Fitting a nanobody to an acidic face of CutA

How does a binder grip a surface crowded with negative charge? Carboxylates are well hydrated, so covering them costs energy that new interactions must repay. This site on the divalent-cation tolerance protein CutA, from Bdellovibrionales, mixes many such groups with prolines, aromatic rings and exposed backbone.

The target sequence is: MNKSLSKIIFCYSPFPNREEALNIAKKLKDQKLIACANVLSEGTSVFEWDGQIHEDAEVYVVFKTTLERSEDFVRTLEELHPYEVPAIVVLEAQANLSYAQWVKEQVTS

The starting nanobody is: QVQLVESGGGLVQAGGSLRLSCAASGRTGFRAYAGWFRQAPGKEREFVAAIRKRSGTTYYADSVKGRFTISRDNAKNTVYLQMNSLKPEDTAVYYCAALALYDDGDELTLYVDYWGQGTQVTVSS

This is the structural model for those sequences.
Amino acid sequence: MNKSLSKIIFCYSPFPNREEALNIAKKLKDQKLIACANVLSEGTSVFEWDGQIHEDAEVYVVFKTTLERSEDFVRTLEELHPYEVPAIVVLEAQANLSYAQWVKEQVTS
Amino acid sequence: QVQLVESGGGLVQAGGSLRLSCAASGRTGFRAYAGWFRQAPGKEREFVAAIRKRSGTTYYADSVKGRFTISRDNAKNTVYLQMNSLKPEDTAVYYCAALALYDDGDELTLYVDYWGQGTQVTVSS
């Protein structure tokens, strides 16, 4: 059985906590820059900063949007993001047609 | 561990000037904003000024506009508060903070992760 797929944007970005992640997700949704945001349970990030290894609690968010909205979405998220140098990792992904259409409808005026 | 270190406090005559410094390192450098708050004896801690480290956009409490200037040296990860035309009512412990700030047009929402230990500023008449 052949299945048709369509492209969406899948974006990963860590946040310092759930409250700020939800606040920012709602602002982006209100501007029709995203179809949805999945705010995951808190996890631990391991990284090096200023010569030291850190283990910090973070909340990971997945944003879904379209290629057409992606430049405005990334720019706006970077402006709003609570980190000075946020990770905003954008992937082009293939999704089932009904979901991809729904994503498009959520970000179209 | 807390990595915000204030300096520059002291005693000054009314009308004088002081410059506060706050050096940030480690985790405290992650927040988009750095700022200053103050707490006078018997009062609640209040917002004074904030700066968005990457853009340089600034916010000030009404009581200090035109007299205080916040600035940042990105290379040193240090934030300054230049305090001019000091008044006795500016007497307080001044705290450096690492924070996020959201401006809704009517009010500011502040999320402070880290506070410094504070530095005393005393303005005599």

Positions are counted straight along each chain, without antibody numbering. Every structure and outcome here is a model's prediction, and none is a laboratory measurement. Each mutant is made from and compared with the template, meaning the best design so far.

What does A to Y at binder position 32, in CDR1, do? Computed binding goes down steeply. The binder's A32 makes a backbone-to-backbone hydrogen bond with P82, in a target loop, whereas the mutant cannot be placed with confidence. Backbones must come close to bond, so there is probably little room for a ring.

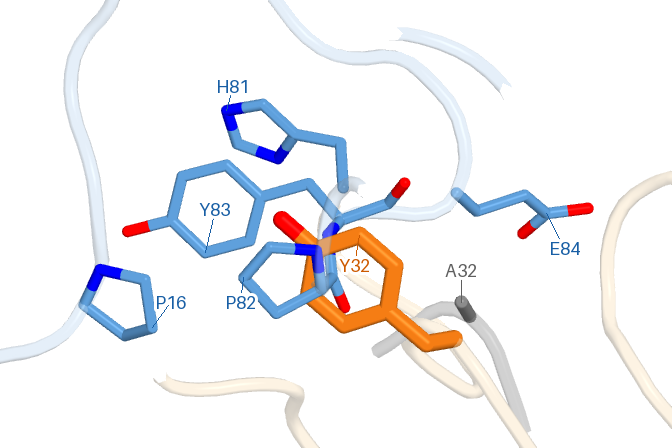
A to Y at position 32, overlaid on the template's pose near target P16, H81, P82, Y83 and E84, with the old side chain gray, the new one orange and the target blue. Only one of the repeated predictions is pictured each time, with dashes for its possible hydrogen bonds; some don't hold up in repeat predictions, and the text doesn't count them.

What about R to E at position 27 with R to N at position 31, both in CDR1? This mutant is predicted to bind far worse. The binder's R27 forms a salt bridge with target D56, while its R31 bridges to target E20 and rests against P16. The mutant has no reliable pose. Losing two positive charges and adding a negative one plausibly suits this acidic site poorly, though the blame cannot be divided.

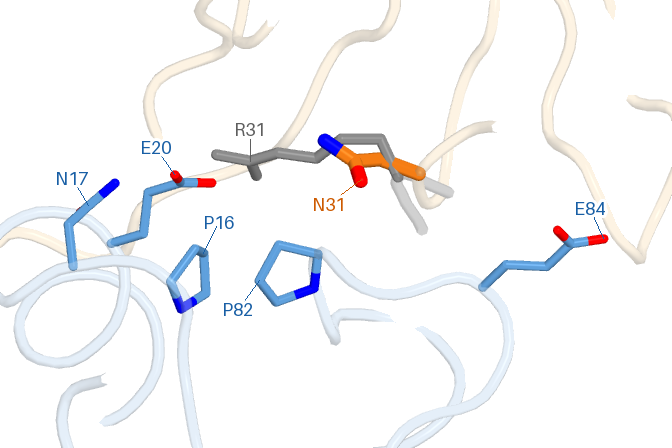
R to N at position 31, overlaid on the template's pose beside target P16, N17, E20, P82 and E84.

How does Y to F at position 111, in CDR3, fare? Predicted affinity is about the same, and the template stays. Tyrosine lies against the target's helical E19 and E20 and hydrogen-bonds to E19. Phenylalanine keeps the packing without the bond, suggesting that the hydroxyl adds little.

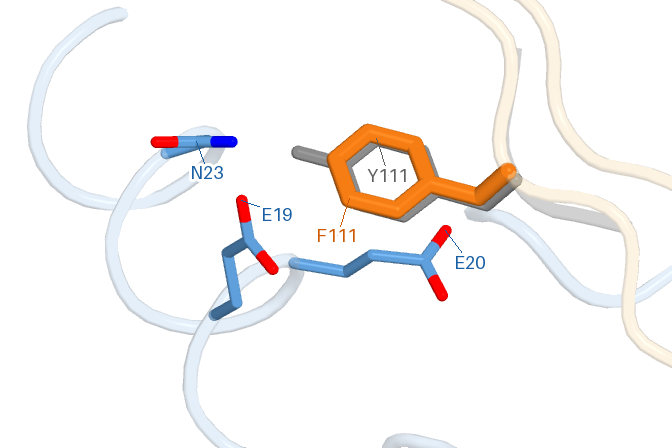
Y to F at position 111, with target E19, E20 and N23.

What follows from R to M at position 52, in CDR2? The mutant is far inferior by the score. The arginine donates hydrogen bonds to the backbone of target E78 and E79. Methionine is also long, but has neither a charge nor a side-chain donor, which may be why no dependable pose emerges.

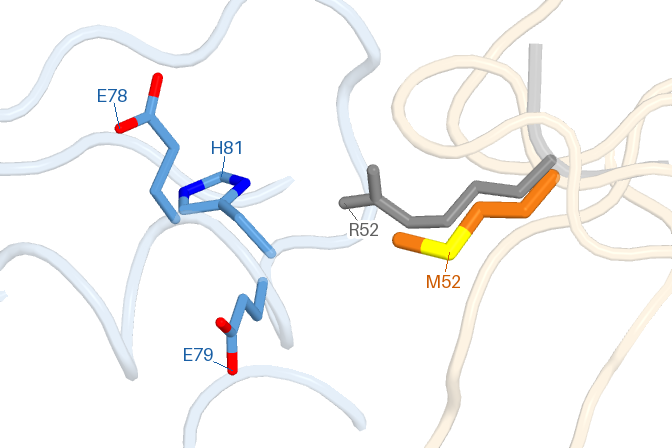
R to M at position 52, overlaid on the template's pose near target E78, E79 and H81.

And G to A at position 26, in CDR1, with Y to K at position 102, in CDR3? Computed binding goes down. The glycine only grazes target W49 and D50, while the tyrosine hydrogen-bonds to target E20 and leans on I24. The mutant's placement is uncertain. Lysine may be a poor stand-in for a ring against I24, or the loop may need glycine's flexibility.

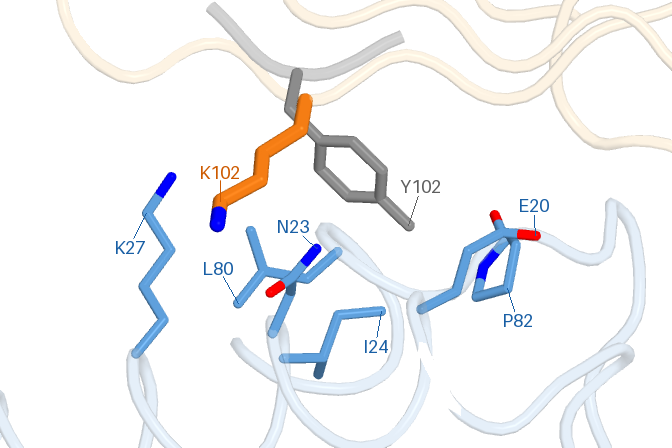
Y to K at position 102, with target E20, N23, I24, K27, L80 and P82.

What happens with F to I at position 30, in CDR1, and R to I at position 52? Predicted affinity is much lower, and the pose is again unresolved. The binder's F30 sits against the target's aromatic F47 and W49, and its backbone bonds to that of target E84. Isoleucine might fit there poorly, but the mutant also loses the donors at 52, which could be explanation enough.

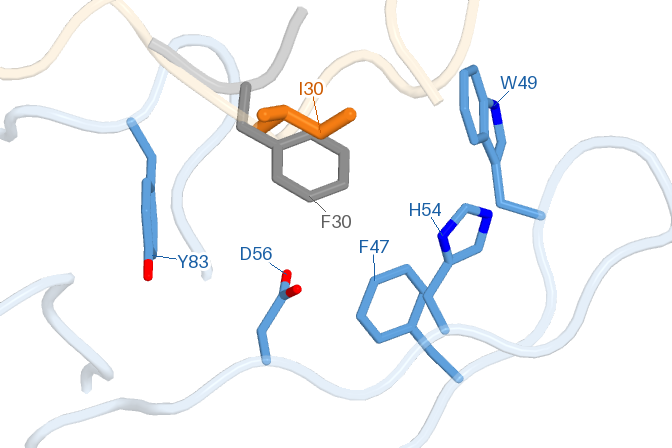
F to I at position 30, with target F47, W49, H54, D56 and Y83.

How about G to D at position 26 with Y to R at position 111? The mutant is predicted to bind worse. With no trustworthy pose, the new contacts are unknown. Arginine gives up the ring that covers target E19 and E20, and aspartate brings a negative charge near target D50. Either could be responsible.

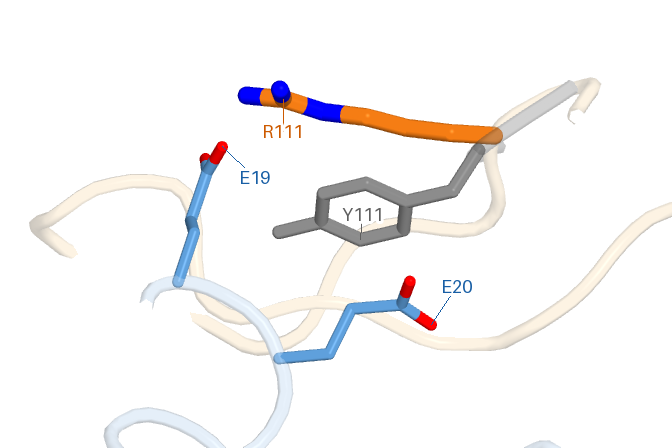
Y to R at position 111, overlaid on the template's pose beside target E19 and E20.

What does G to N at position 29, in CDR1, bring? Computed binding goes up, and this mutant becomes the template. Glycine brushes target W49 and E84, and asparagine just as lightly brushes D56, E58 and Y83. Such faint contacts do not explain the gain, though a change in loop shape might.

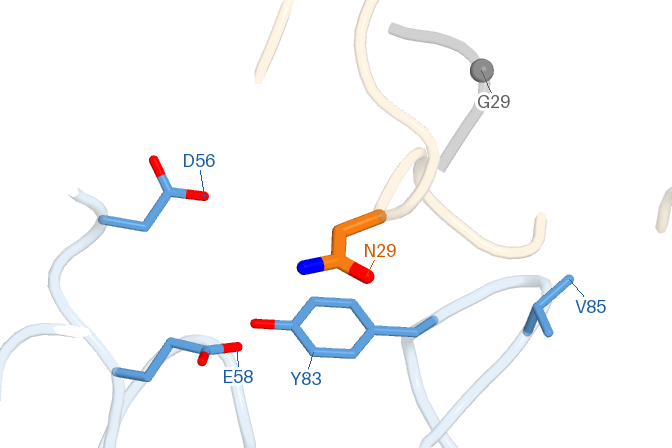
G to N at position 29, with the old binder overlaid on the new pose near target D56, E58, Y83 and V85.

What comes of A to S at position 100, in CDR3? Predicted affinity is much higher, so the serine is carried forward. Like alanine it packs against target P82, but it also hydrogen-bonds to target E20. The binder's Y102 leaves E20 and I24 for N23 and K27 on the target helix, and the binder's R52 gains a bond to the backbone of target H81. A small hydroxyl seems to satisfy the carboxylate without crowding the proline.

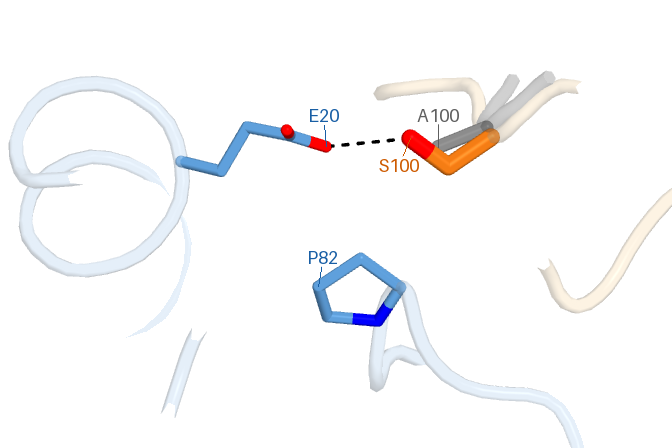
A to S at position 100, with target E20 and P82.

On this template, what does A to L at position 32 do? The mutant is far inferior by the score. Alanine's backbone bond to target P82 gives way to no clear pose at all. Leucine and tyrosine have each been tried alone here, and their shared bulk is the likeliest problem.

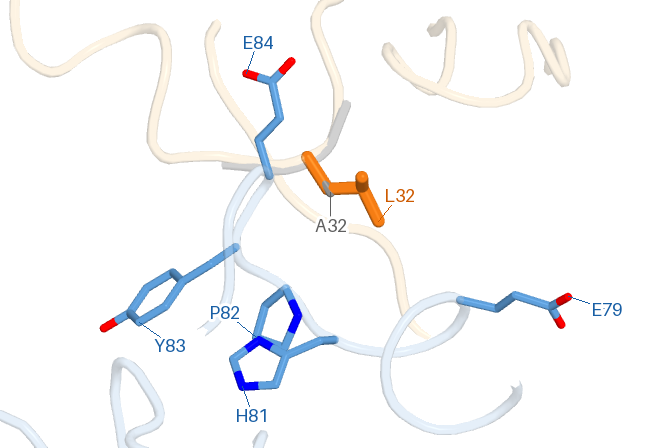
A to L at position 32, with target E79, H81, P82, Y83 and E84.

What about N to T at position 29 with Y to K at position 111? Computed binding goes down sharply. Threonine, like asparagine, hardly meets the target. The tyrosine packs on target E19 and E20 and here bonds to E19 and N23, but lysine finds no lasting partner. The pose shifts, bringing the binder's F30 against target W49 and Y83 and breaking the salt bridge from binder K53 to target E84. Loss of the ring is a plausible cause, although it is not isolated.

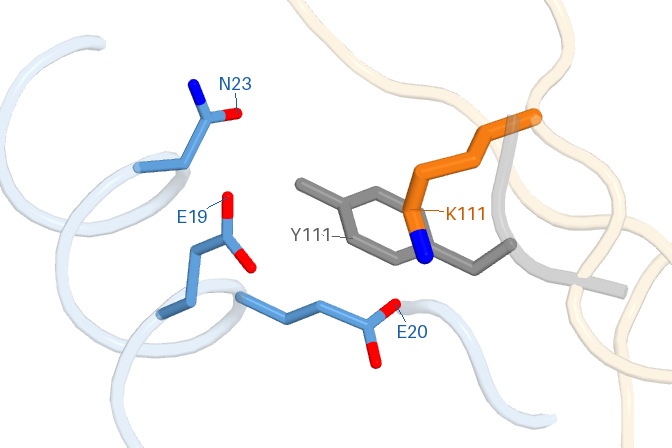
Y to K at position 111, with target E19, E20 and N23.

How do F to R at position 30, R to K at position 52 and Y to F at position 111 act together? The mutant is predicted to bind better and becomes the template. In the previous template, the binder's F30 offers only its backbone bond to target E84. Arginine keeps that bond, lies along target F47 and Y83, and forms salt bridges with the strand residues D56 and E58. The binder's K52 bonds to the backbone of target E79 and pairs with its carboxylate, giving up the bonds to E78 and H81. The binder's F111 still covers target E19 and E20. The arginine's new contacts are an appealing explanation, but the credit belongs to the set.

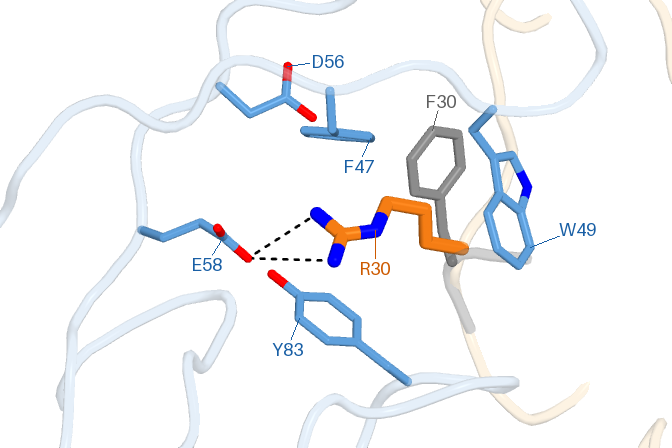
F to R at position 30, with target F47, W49, D56, E58 and Y83.

What results from R to I at position 27, D to N at position 104 in CDR3, and F to R at position 111? Predicted affinity is far lower. The binder's R27 hydrogen-bonds to target Q52 and H54 and bridges to D56, whereas isoleucine only packs against F47, W49 and H54. Position 104 loses a glancing contact with target K27. Arginine at 111 trades the ring's packing for a salt bridge with target E19, so a new charge pair is no guarantee of a better prediction.

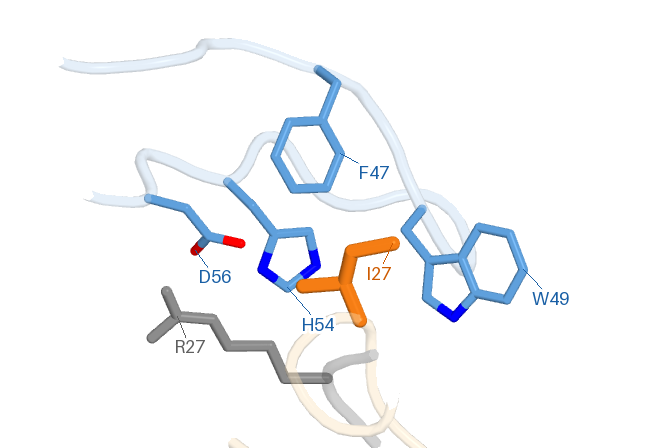
R to I at position 27, with the old binder overlaid on the new pose near target F47, W49, H54 and D56.

What does K to T at position 53, in CDR2, change? Computed binding goes down. Lysine lies along target E84, while threonine hydrogen-bonds to it. Although the lysine makes no salt bridge in this template, its length and positive charge appear to be worth more than the short neutral contact.

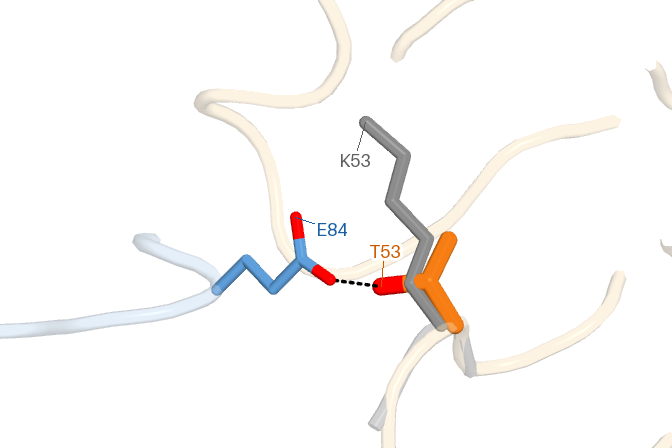
K to T at position 53, with target E84.

And T to S at position 57, also in CDR2? Predicted affinity is essentially unchanged, and the template is kept. Neither side chain holds a contact with the target, which fits the lack of effect.

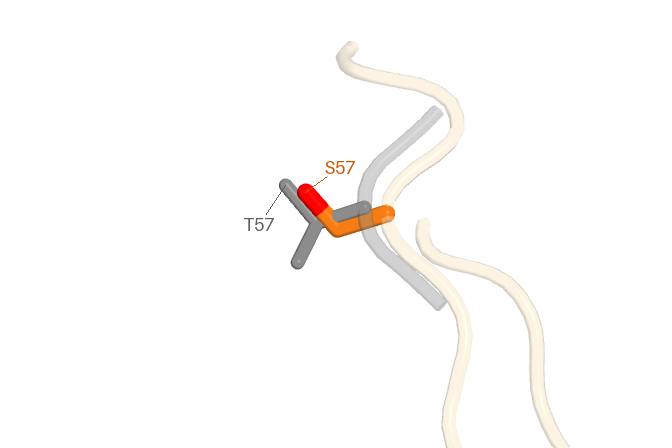
T to S at position 57, with no target residue near enough to draw.

What if T to S at position 57 comes with L to I at position 101, in CDR3? The mutant is superior by the score, and both replacements are kept. Neither position touches the target consistently, before or after. The neighbouring binder residue Y102, however, swaps its bond to target E20 for one to the backbone of N23 and gains packing on N23 and K27, while the binder's R27 loses its bridge to target D56. Since the serine alone is neutral, the isoleucine probably matters, perhaps by reshaping CDR3.

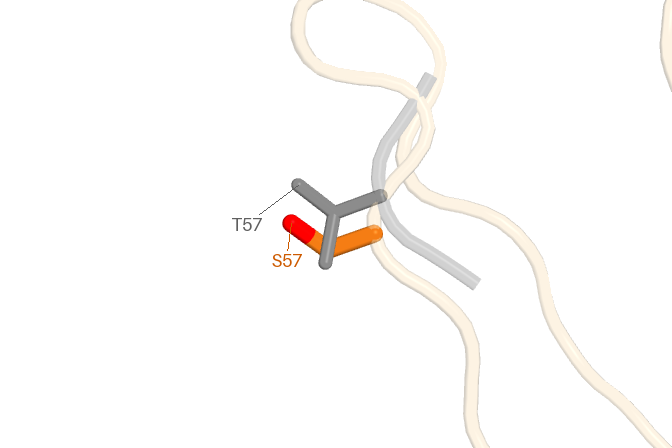
T to S at position 57 in the double mutant, with no target residue near enough to draw.

This mutant is the best design overall, with a confidently modelled interface, and is predicted to bind far better than the start. It carries N29, R30, K52, S57, S100, I101 and F111.

Its sequence is: QVQLVESGGGLVQAGGSLRLSCAASGRTNRRAYAGWFRQAPGKEREFVAAIKKRSGSTYYADSVKGRFTISRDNAKNTVYLQMNSLKPEDTAVYYCAALSIYDDGDELTLFVDYWGQGTQVTVSS

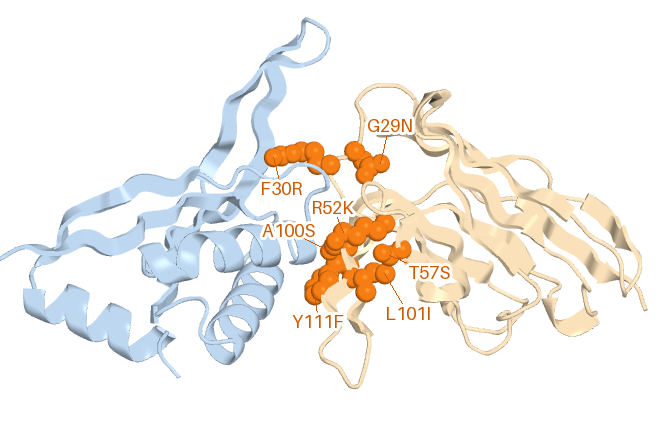
The whole final complex, with the target pale blue, the binder pale orange and side chains that differ from the start as orange spheres.

So what does this target want? The predictions favor long, positive binder side chains facing its acids: R30 at D56 and E58, R31 at E20, K52 at E79, K53 at E84 and R54 at E78. Around the target's P82 they favor small residues, with alanine at binder position 32 for the backbone bond and serine at 100 to reach E20. Along the target helix they favor the binder's rings, Y102 against N23, I24 and K27, and phenylalanine or tyrosine at 111 over E19 and E20. The binder's N29 and I101 seem to help indirectly.

The predictions disfavor bulk at binder position 32, a hydrophobic residue at 52 and threonine at 53. Mutants that replace R27 or G26, or put a positive charge in place of either ring, also have lower computed binding, though each carries other replacements too. Even on this acidic face, positive charge appears to help only where it fits.